# Minibinder design review: a Halomonadaceae outer membrane protein

Target sequence: MKMTLAAGLSAVLLGATMSQAQAFEDRVTVSALAGTTGAGADISWRLHQRFGITAQYAGGLAWDGDYDTDEVNYQGDLDISAAALKVDFHPFGGRFYVTAGAMLPDMEANVRGSAKDNQVFEFDGNTYTTAELGTVHGQLTVADGVQPYAGLGWRSSHTQGLSVFSEFGVMAVDVAVDLRTSNDYESRNDQFREDLRREEQTLKDDADELPFYPVAVLGISYTF

Starting binder sequence: QFPSAEELQEKFEEKLDEIQEKAKERAKENIKKDDIKFIIKTIREQLGDILKIMFSKPEIAAQ

Predicted structure:
């Protein structure tokens, strides 16, 4: 106990002396980054040897596609972005950190199927036109509103100059699913409605197994 | 050597393009098997694949 106390006092005295000679300066770090929420930037304020505050935005992770069959034109899109405000804790005062905070995601996928012009479909012996069916639309929304986030990360340097970093964490989410038609055809055809709700439920069951979105980030930084 | 933001975006887009090609083939199969309900099934399958990609991004980066 006495040796531990003496070592602790010596470390504190050395820290105090070094602090006066090399006083900790609040440092601001600006980063360009990319990850599972897109590409963007953040600003970090390391206001203490062990603590920082980070504001981040990433987005622009987008995809569009369309494909045709003989009867149907399908279109899909995916858009992923998120803003974050986090507190960073460096338990050793160095390169490793854990972080927690809040994210505001905007993450949505859409798929639409439209019958081609002049197409005639058969269903249960009935003939339908393109106008009667309309567009079948499916939508995934990963989360709505502010979501908790926690993660851990590593920087190649914690001093002035260029560095790189990586971070991995999870954001709590509640994936929502919606399948519908533009003409509310499901209200007019019981078999179609049953099929629509069955496929919707299949997707909802998969979505219910996904309470956390994996956030992985790589970046390059400059610390002033 | 770390991948750039452009490299990560390109790998993500490549995987989604692969899913689109698979969805096209499944759409052709669904037309052969089912009447109008193939549209619903095709959309659900593609959204399911998109969901898997979104939540399985470490696997995409490893490819």
């Amino acid at each position: 106990m006495k040796m531990t106390l003496a070592a602790g006092l010596s470390a504190v005295l050395l820290g105090a002396t070094m602090s006066q000679a090399q006083a900790f300066e609040d440092r601001v770090t600006v980063s360009a980054l990319a990850g599972t929420t897109g590409a963007g930037a953040d600003i970090s304020w390391r206001l203490h040897q062990r603590f920082g505050i980070t504001a981040q935005y990433a987005g622009g992770l987008a995809w569009d596609g369309d494909y045709d069959t003989d009867e149907v034109n399908y279109q899909g899109d995916l858009d992923i972005s998120a803003a974050a405000l986090k507190v960073d804790f460096h338990p050793f005062g160095g390169r490793f950190y854990v972080t927690a905070g809040a994210m505001l995601p905007d993450m949505e996928a859409n798929v639409r199927g439209s019958a081609k012009d002049n197409q005639v479909f058969e269903f249960d012996g009935n003939t339908y036109t393109t106008a009667e069916l309309g567009t079948v639309h499916g939508q995934l929304t990963v989360a709505d509103g502010v979501q908790p986030y926690a993660g851990l990360g590593w920087r190649s340097s914690h001093t002035q100059g260029l560095s790189v970093f990586s971070e991995f964490g999870v954001m709590a989410v509640d994936v929502a699913v919606d399948l519908r038609t533009s003409n509310d055809y499901e209200s007019r055809n019981d078999q179609f409605r049953e099929d629509l709700r069955r496929e919707e439920q299949t997707l909802k069951d998969d979505a219910d197994e996904l309470p956390f979105y994996p956030v992985a980030v790589l970046g390059i930084s400059y610390t002033f | 050597q770390f991948p750039s933001a452009e490299e990560l975006q390109e790998k993500f887009e490549e995987k989604l393009d692969e899913i689109q090609e698979k969805a096209k083939e499944r759409a052709k199969e669904n037309i052969k098997k089912d009447d109008i309900k193939f549209i619903i099934k095709t959309i659900r399958e593609q959204l399911g694949d998109i969901l898997k990609i979104m939540f399985s991004k470490p696997e995409i980066a490893a490819q």

The target is an outer membrane protein domain-containing protein from Halomonadaceae, and the sequence shown may be a single domain of it. The site lies mostly on its strands, which present aromatic residues such as W63, Y67 and Y74 and aliphatic ones such as L78 and V111. Several target loops and a helical stretch from F192 to A207 complete the surface. The binder has 63 residues and two helices.

All structures and binding effects described here are computed, and none is measured. Each trial is compared with the working design, the best-ranked sequence up to that point.

Trial 1. I53M, in binder helix 2, is predicted to be strongly favorable for binding. With isoleucine here, the binder cannot be placed reliably on the target. With methionine it takes a defined position, in which the new side chain just grazes target L78. A flexible, unbranched side chain may fit more easily than a β-branched one, but so light a contact does not explain so large a gain. I53M is carried forward.

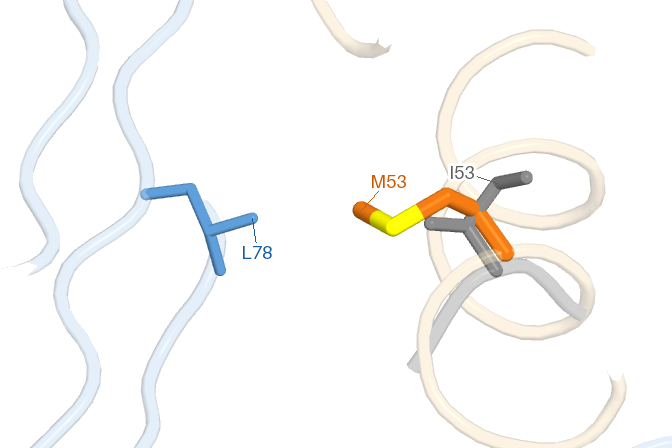
I53M beside target L78, with the old side chain in gray, the new one in orange and the target in blue. Here and below, any dashes link polar atoms that lie close in one sampled model; the text counts only contacts that most of the models share.

Trial 2. In the predictions, R44F in binder helix 2 appears to compromise binding severely. The arginine lies along target E199, T202 and L203 and forms a salt bridge with E199, whereas the variant has no dependable placement. Phenylalanine offers bulk but cannot pair with a carboxylate, so the lost charge is a plausible cause. The working design keeps R44.

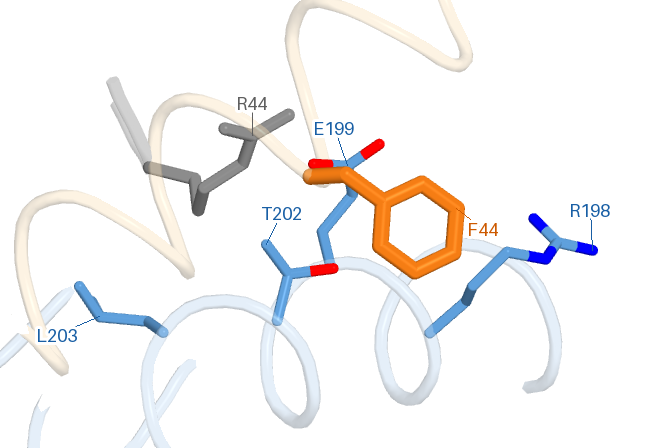
R44F overlaid on the working design's pose, near target R198, E199, T202 and L203.

Trial 3. With F55Q, near the end of binder helix 2, modelled binding appears diminished. The phenylalanine sits in a hydrophobic patch formed by target V142, V173, V175, L210, F212 and Y213. The variant's pose is uncertain, but a polar amide probably makes a poor substitute for a ring among these largely nonpolar side chains. F55 stays.

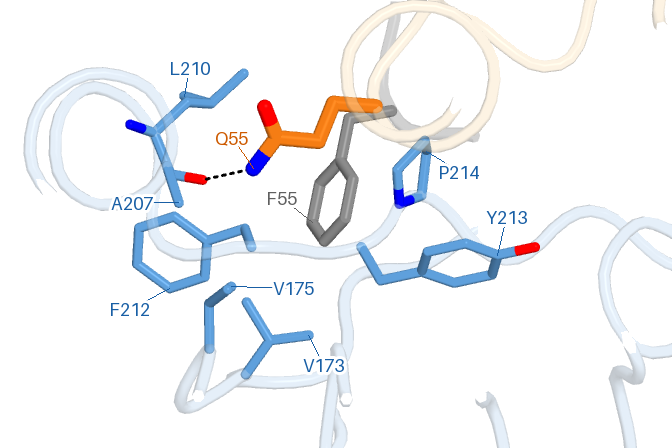
F55Q among target V173, V175, L210, F212 and Y213.

Trial 4. Summed up briefly, the prediction for F2R in the binder's N-terminal loop together with Q46L in helix 2 is much worse. Binder F2 rests against target V164, L218, G219 and I220, while binder Q46 contacts target Y67 and V111 and hydrogen-bonds to the tyrosine. The double mutant cannot be positioned with confidence. Leucine cannot make that hydrogen bond, and arginine brings charge to a nonpolar patch, but this trial does not separate the two effects. Neither mutation is kept.

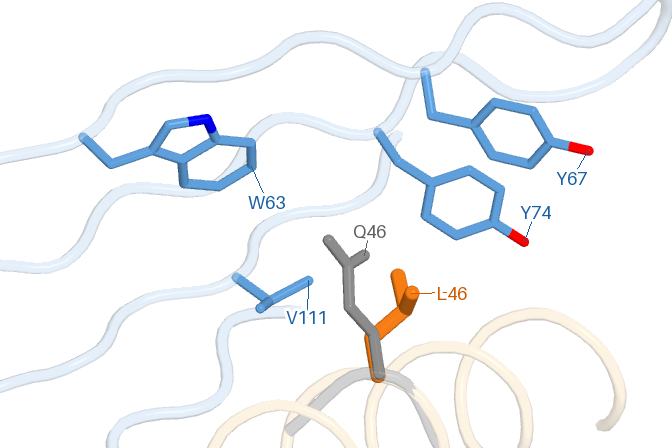
Q46L with target W63, Y67, Y74 and V111.

Trial 5. As for K24Y in binder helix 1, predicted binding suffers badly. The lysine leans against target Y67, and no reliable complex emerges once it is replaced. Its slender, flexible chain may lie along the target's ring in a way that a second rigid ring cannot. The working design is unchanged.

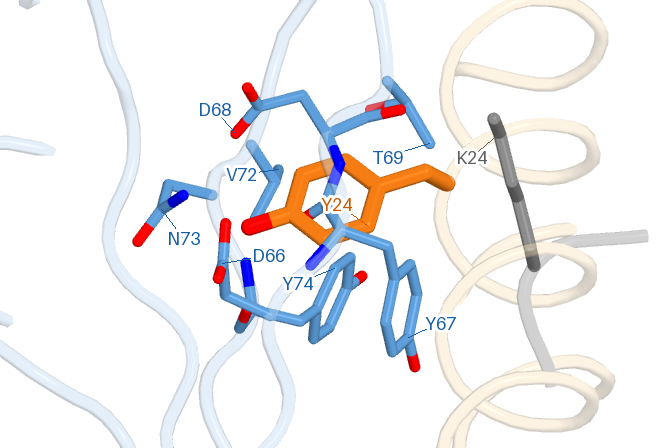
K24Y superimposed on the working design's pose, near target D66, Y67, D68 and Y74.

Trial 6. Following Q20R in helix 1, the binder is expected to hold the target less tightly. The glutamine fits against target W63, G65 and Y67 and hydrogen-bonds to the backbone of target D66. Arginine still reaches W63 and Y67 but loses G65 and the hydrogen bond. Elsewhere, binder I36 gains target F123, while binder F2 loses target I220 and binder L8 loses target G38 and L61. The longer side chain seems to miss the backbone interaction and may shift the binder. Q20 is retained.

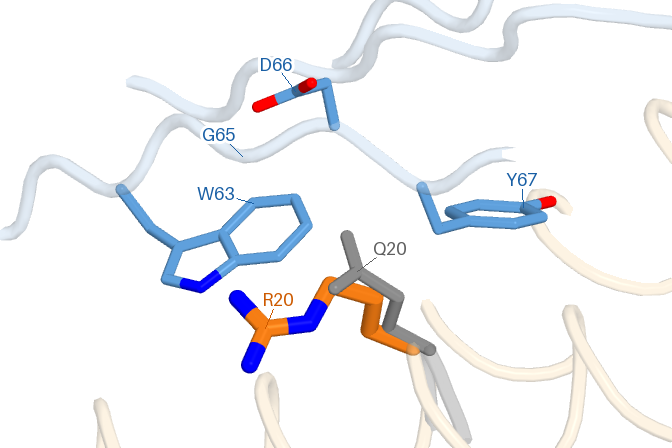
Q20R next to target W63, G65, D66 and Y67.

Trial 7. I43S, in binder helix 2, is computed to be highly unfavorable for binding. The isoleucine nestles among target Y74, V111, R112 and V136, all on strands, and the serine variant has no trustworthy pose. A small polar side chain would likely leave this mostly hydrophobic space underfilled. The mutation is dropped.

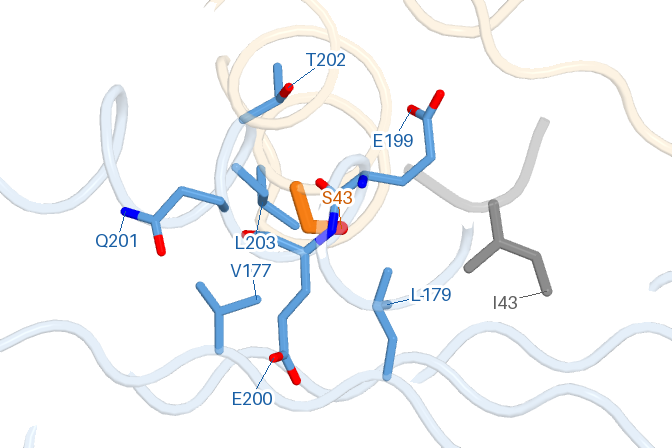
I43S laid onto the working design's pose, with target V177, L179, E199 and L203 drawn.

Trial 8. According to the modelling, L8F in binder helix 1 combined with Q46F in helix 2 appears to weaken binding. At binder position 8, phenylalanine keeps target L61 but trades G38 and A39 for G35. At position 46, it keeps target V111 and reaches W63, giving up both contact and hydrogen bond with Y67. Binder Q20 also loses target G65 and Y67, and binder A23 loses Y67. The loosening around that tyrosine may explain the decline, although neither mutation can be blamed alone. Both are set aside.

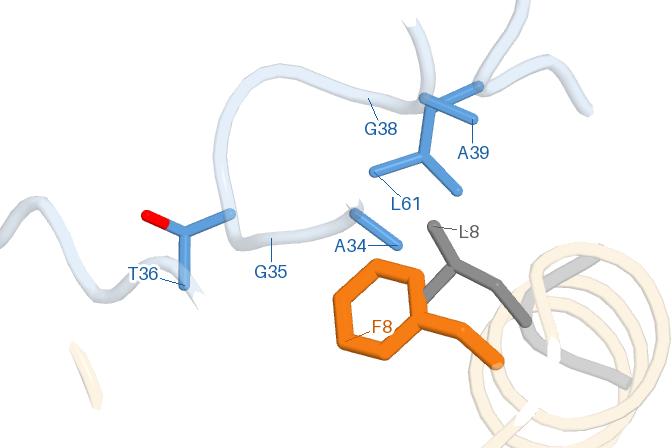
L8F near target G35, G38, A39 and L61.

Trial 9. In the presence of P3I in the binder's N-terminal loop and Q20Y in helix 1, predicted binding is greatly diminished. Binder P3 touches target L218, and binder Q20 makes its hydrogen bond to the target D66 backbone. The variant's placement is too uncertain to assign new contacts. Loss of the glutamine amide would agree with trial 6, but removing the proline's restraint on the loop may also matter. Neither change is adopted.

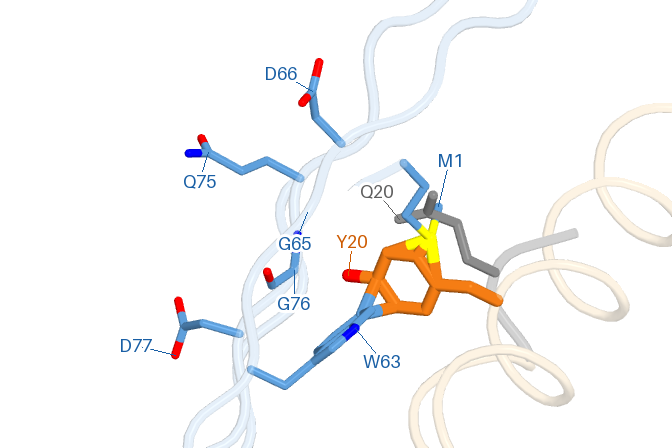
Q20Y with target W63, G65, D66, Q75 and G76.

Trial 10. In short, the computed verdict on Q20H in binder helix 1 is far worse. The glutamine's fit against target W63, G65 and Y67 gives way to an unresolved pose. Histidine can form hydrogen bonds, as arginine can, so polarity alone seems insufficient. The position probably depends on glutamine's particular reach and shape to meet the target D66 backbone. Q20 remains.

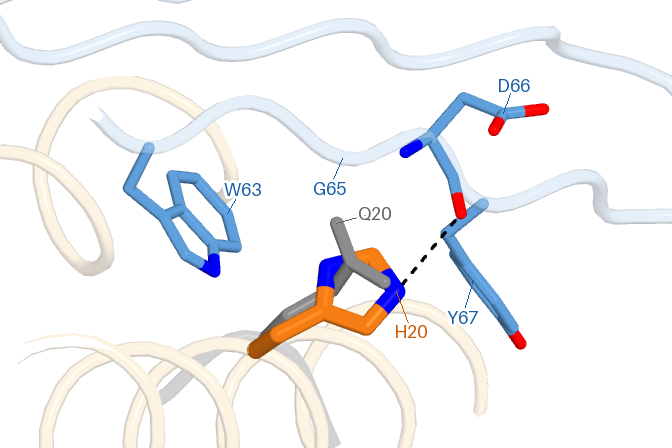
Q20H beside target W63, G65, D66 and Y67.

Trial 11. In the case of F38M with I40K, both in binder helix 2, modelled binding suffers heavily. Binder F38 contacts target V72, and binder I40 lies against F192, L196 and E199 in the target's helical stretch. The pair yields no convincing bound arrangement. Lysine could be costly beside F192 and L196, even with an acidic residue nearby, but its effect is not isolated from that of F38M. The working design takes neither.

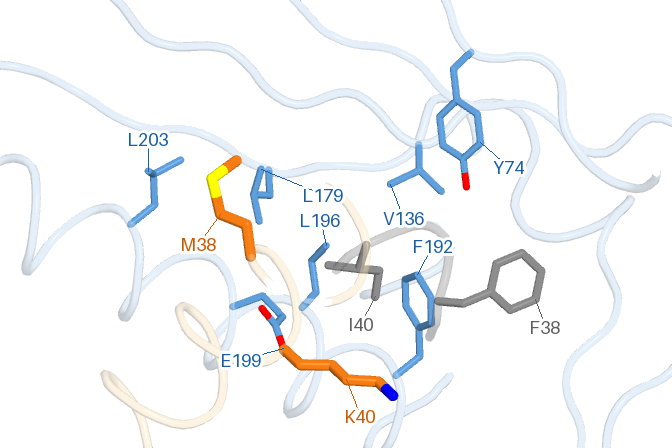
F38M and I40K overlaid on the working design's pose, with target Y74, V136, F192, L196 and E199.

Trial 12. After D35G in the loop between its helices and I36P at the start of helix 2, the binder is predicted to bind much more tightly. Binder D35 has no stable partner on the target, whereas the glycine brushes target F121 and F123. Binder I36 contacts target F121, and the proline meets target Y128 instead. Binder I31 and F38 also gain target F121, and binder I40 gains target D195. Glycine permits unusual backbone angles and proline suits a helix's first turn, so together they may reshape the turn to suit this aromatic patch. Their separate contributions are unknown, and both are carried forward.

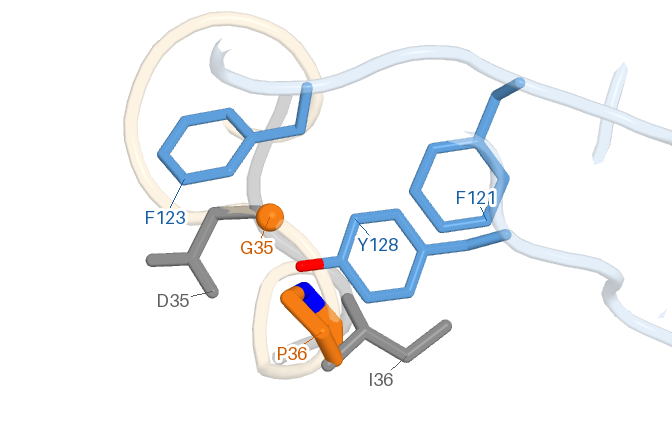
D35G and I36P near target F121, F123 and Y128.

Trial 13. F38G, in binder helix 2, is predicted to be favorable for binding. The phenylalanine touches target V72, F121 and L133, while the glycine makes no lasting contact. Elsewhere, binder P36 gains target F121, and binder Q46 gains close contact with target Y67. Removing the ring may let neighboring parts of the binder settle more closely, since the contacts at position 38 itself do not explain the gain. F38G joins the working design.

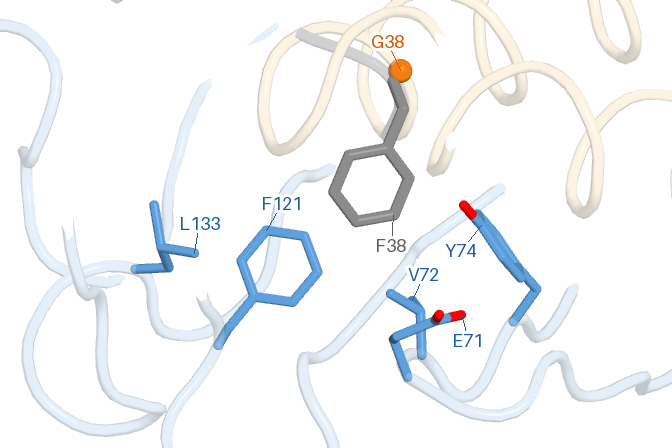
F38G with target E71, V72, Y74, F121 and L133.

Trial 14. By the calculations, K24F in binder helix 1 plus T42L in helix 2 appears to impair binding sharply. Binder K24 and T42 lie against target Y67 and Y74, respectively, and the double mutant has no well-defined position. Both replacements are more hydrophobic, but their bulk may crowd the tyrosines. The result echoes K24Y, though T42L could contribute too. Neither is carried forward.

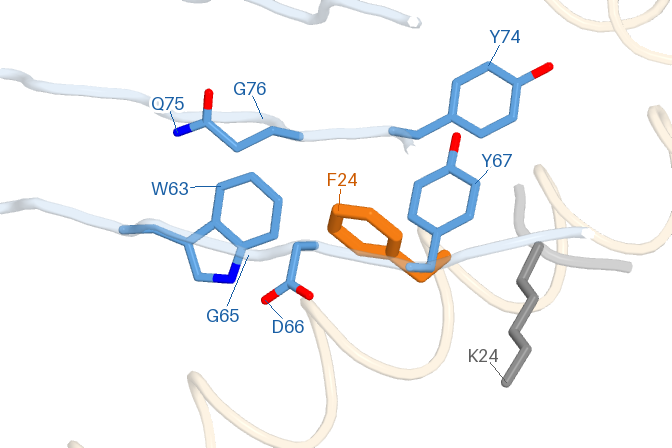
K24F superimposed on the working design's pose, near target W63, D66, Y67 and Y74.

Trial 15. With F2R alone, in the binder's N-terminal loop, predicted binding appears essentially unaffected. The phenylalanine contacts target L218 and G219, and the arginine finds no consistent partner, so these contacts seem dispensable. This points toward Q46L as the larger problem in trial 4, although the working design has changed since then. With no clear gain, F2 stays.

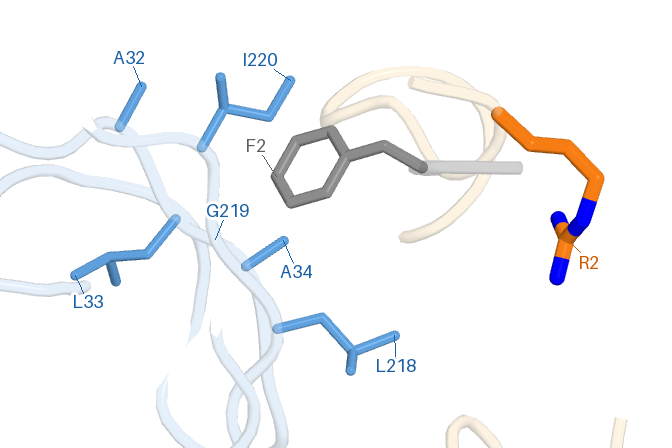
F2R near target A34, L218, G219 and I220.

Trial 16. In a word, the prediction for I39V in binder helix 2 is neutral. Both side chains contact target V72, Y74 and V136. Valine is one carbon smaller but remains β-branched and hydrophobic, which apparently suffices here. The working design keeps I39.

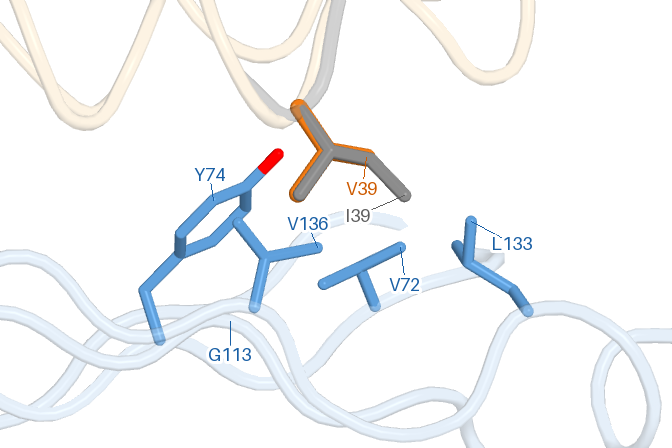
I39V among target V72, Y74 and V136.

The best design overall is the one from trial 13, which carries I53M, D35G, I36P and F38G. It ranks far above the starting sequence, and its interface is predicted with confidence.

Final binder sequence: QFPSAEELQEKFEEKLDEIQEKAKERAKENIKKDGPKGIIKTIREQLGDILKMMFSKPEIAAQ

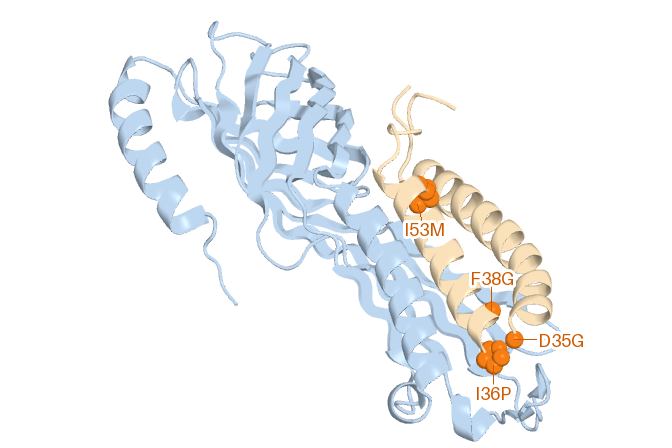
The whole final complex, with the target in pale blue, the binder in pale orange and the side chains that differ from the start as orange spheres.

Against this target, the predictions favor a broad hydrophobic face with well-placed polar contacts. On the binder, they favor a substantial aliphatic side chain at position 43, facing target Y74, V111 and V136, and phenylalanine at 55, in the patch around target F212. They also prefer glutamine at 20 for the target D66 backbone, arginine at 44 for target E199, and lysine over an aromatic ring at 24. Glutamine at 46, bonded to target Y67, and isoleucine at 40 look useful too, though the evidence comes from paired mutations. Binder F12, L16, L47, L51 and M54 add nonpolar contacts in the final model but are untested.

Elsewhere on the binder, the predictions favor methionine at 53, glycine and proline together at 35 and 36, and glycine over phenylalanine at 38, while tolerating arginine at 2 and valine at 39. They argue against putting polar side chains at the hydrophobic anchors 43 and 55, or rings at 20, 24 and 44, even where the neighboring target surface is aromatic.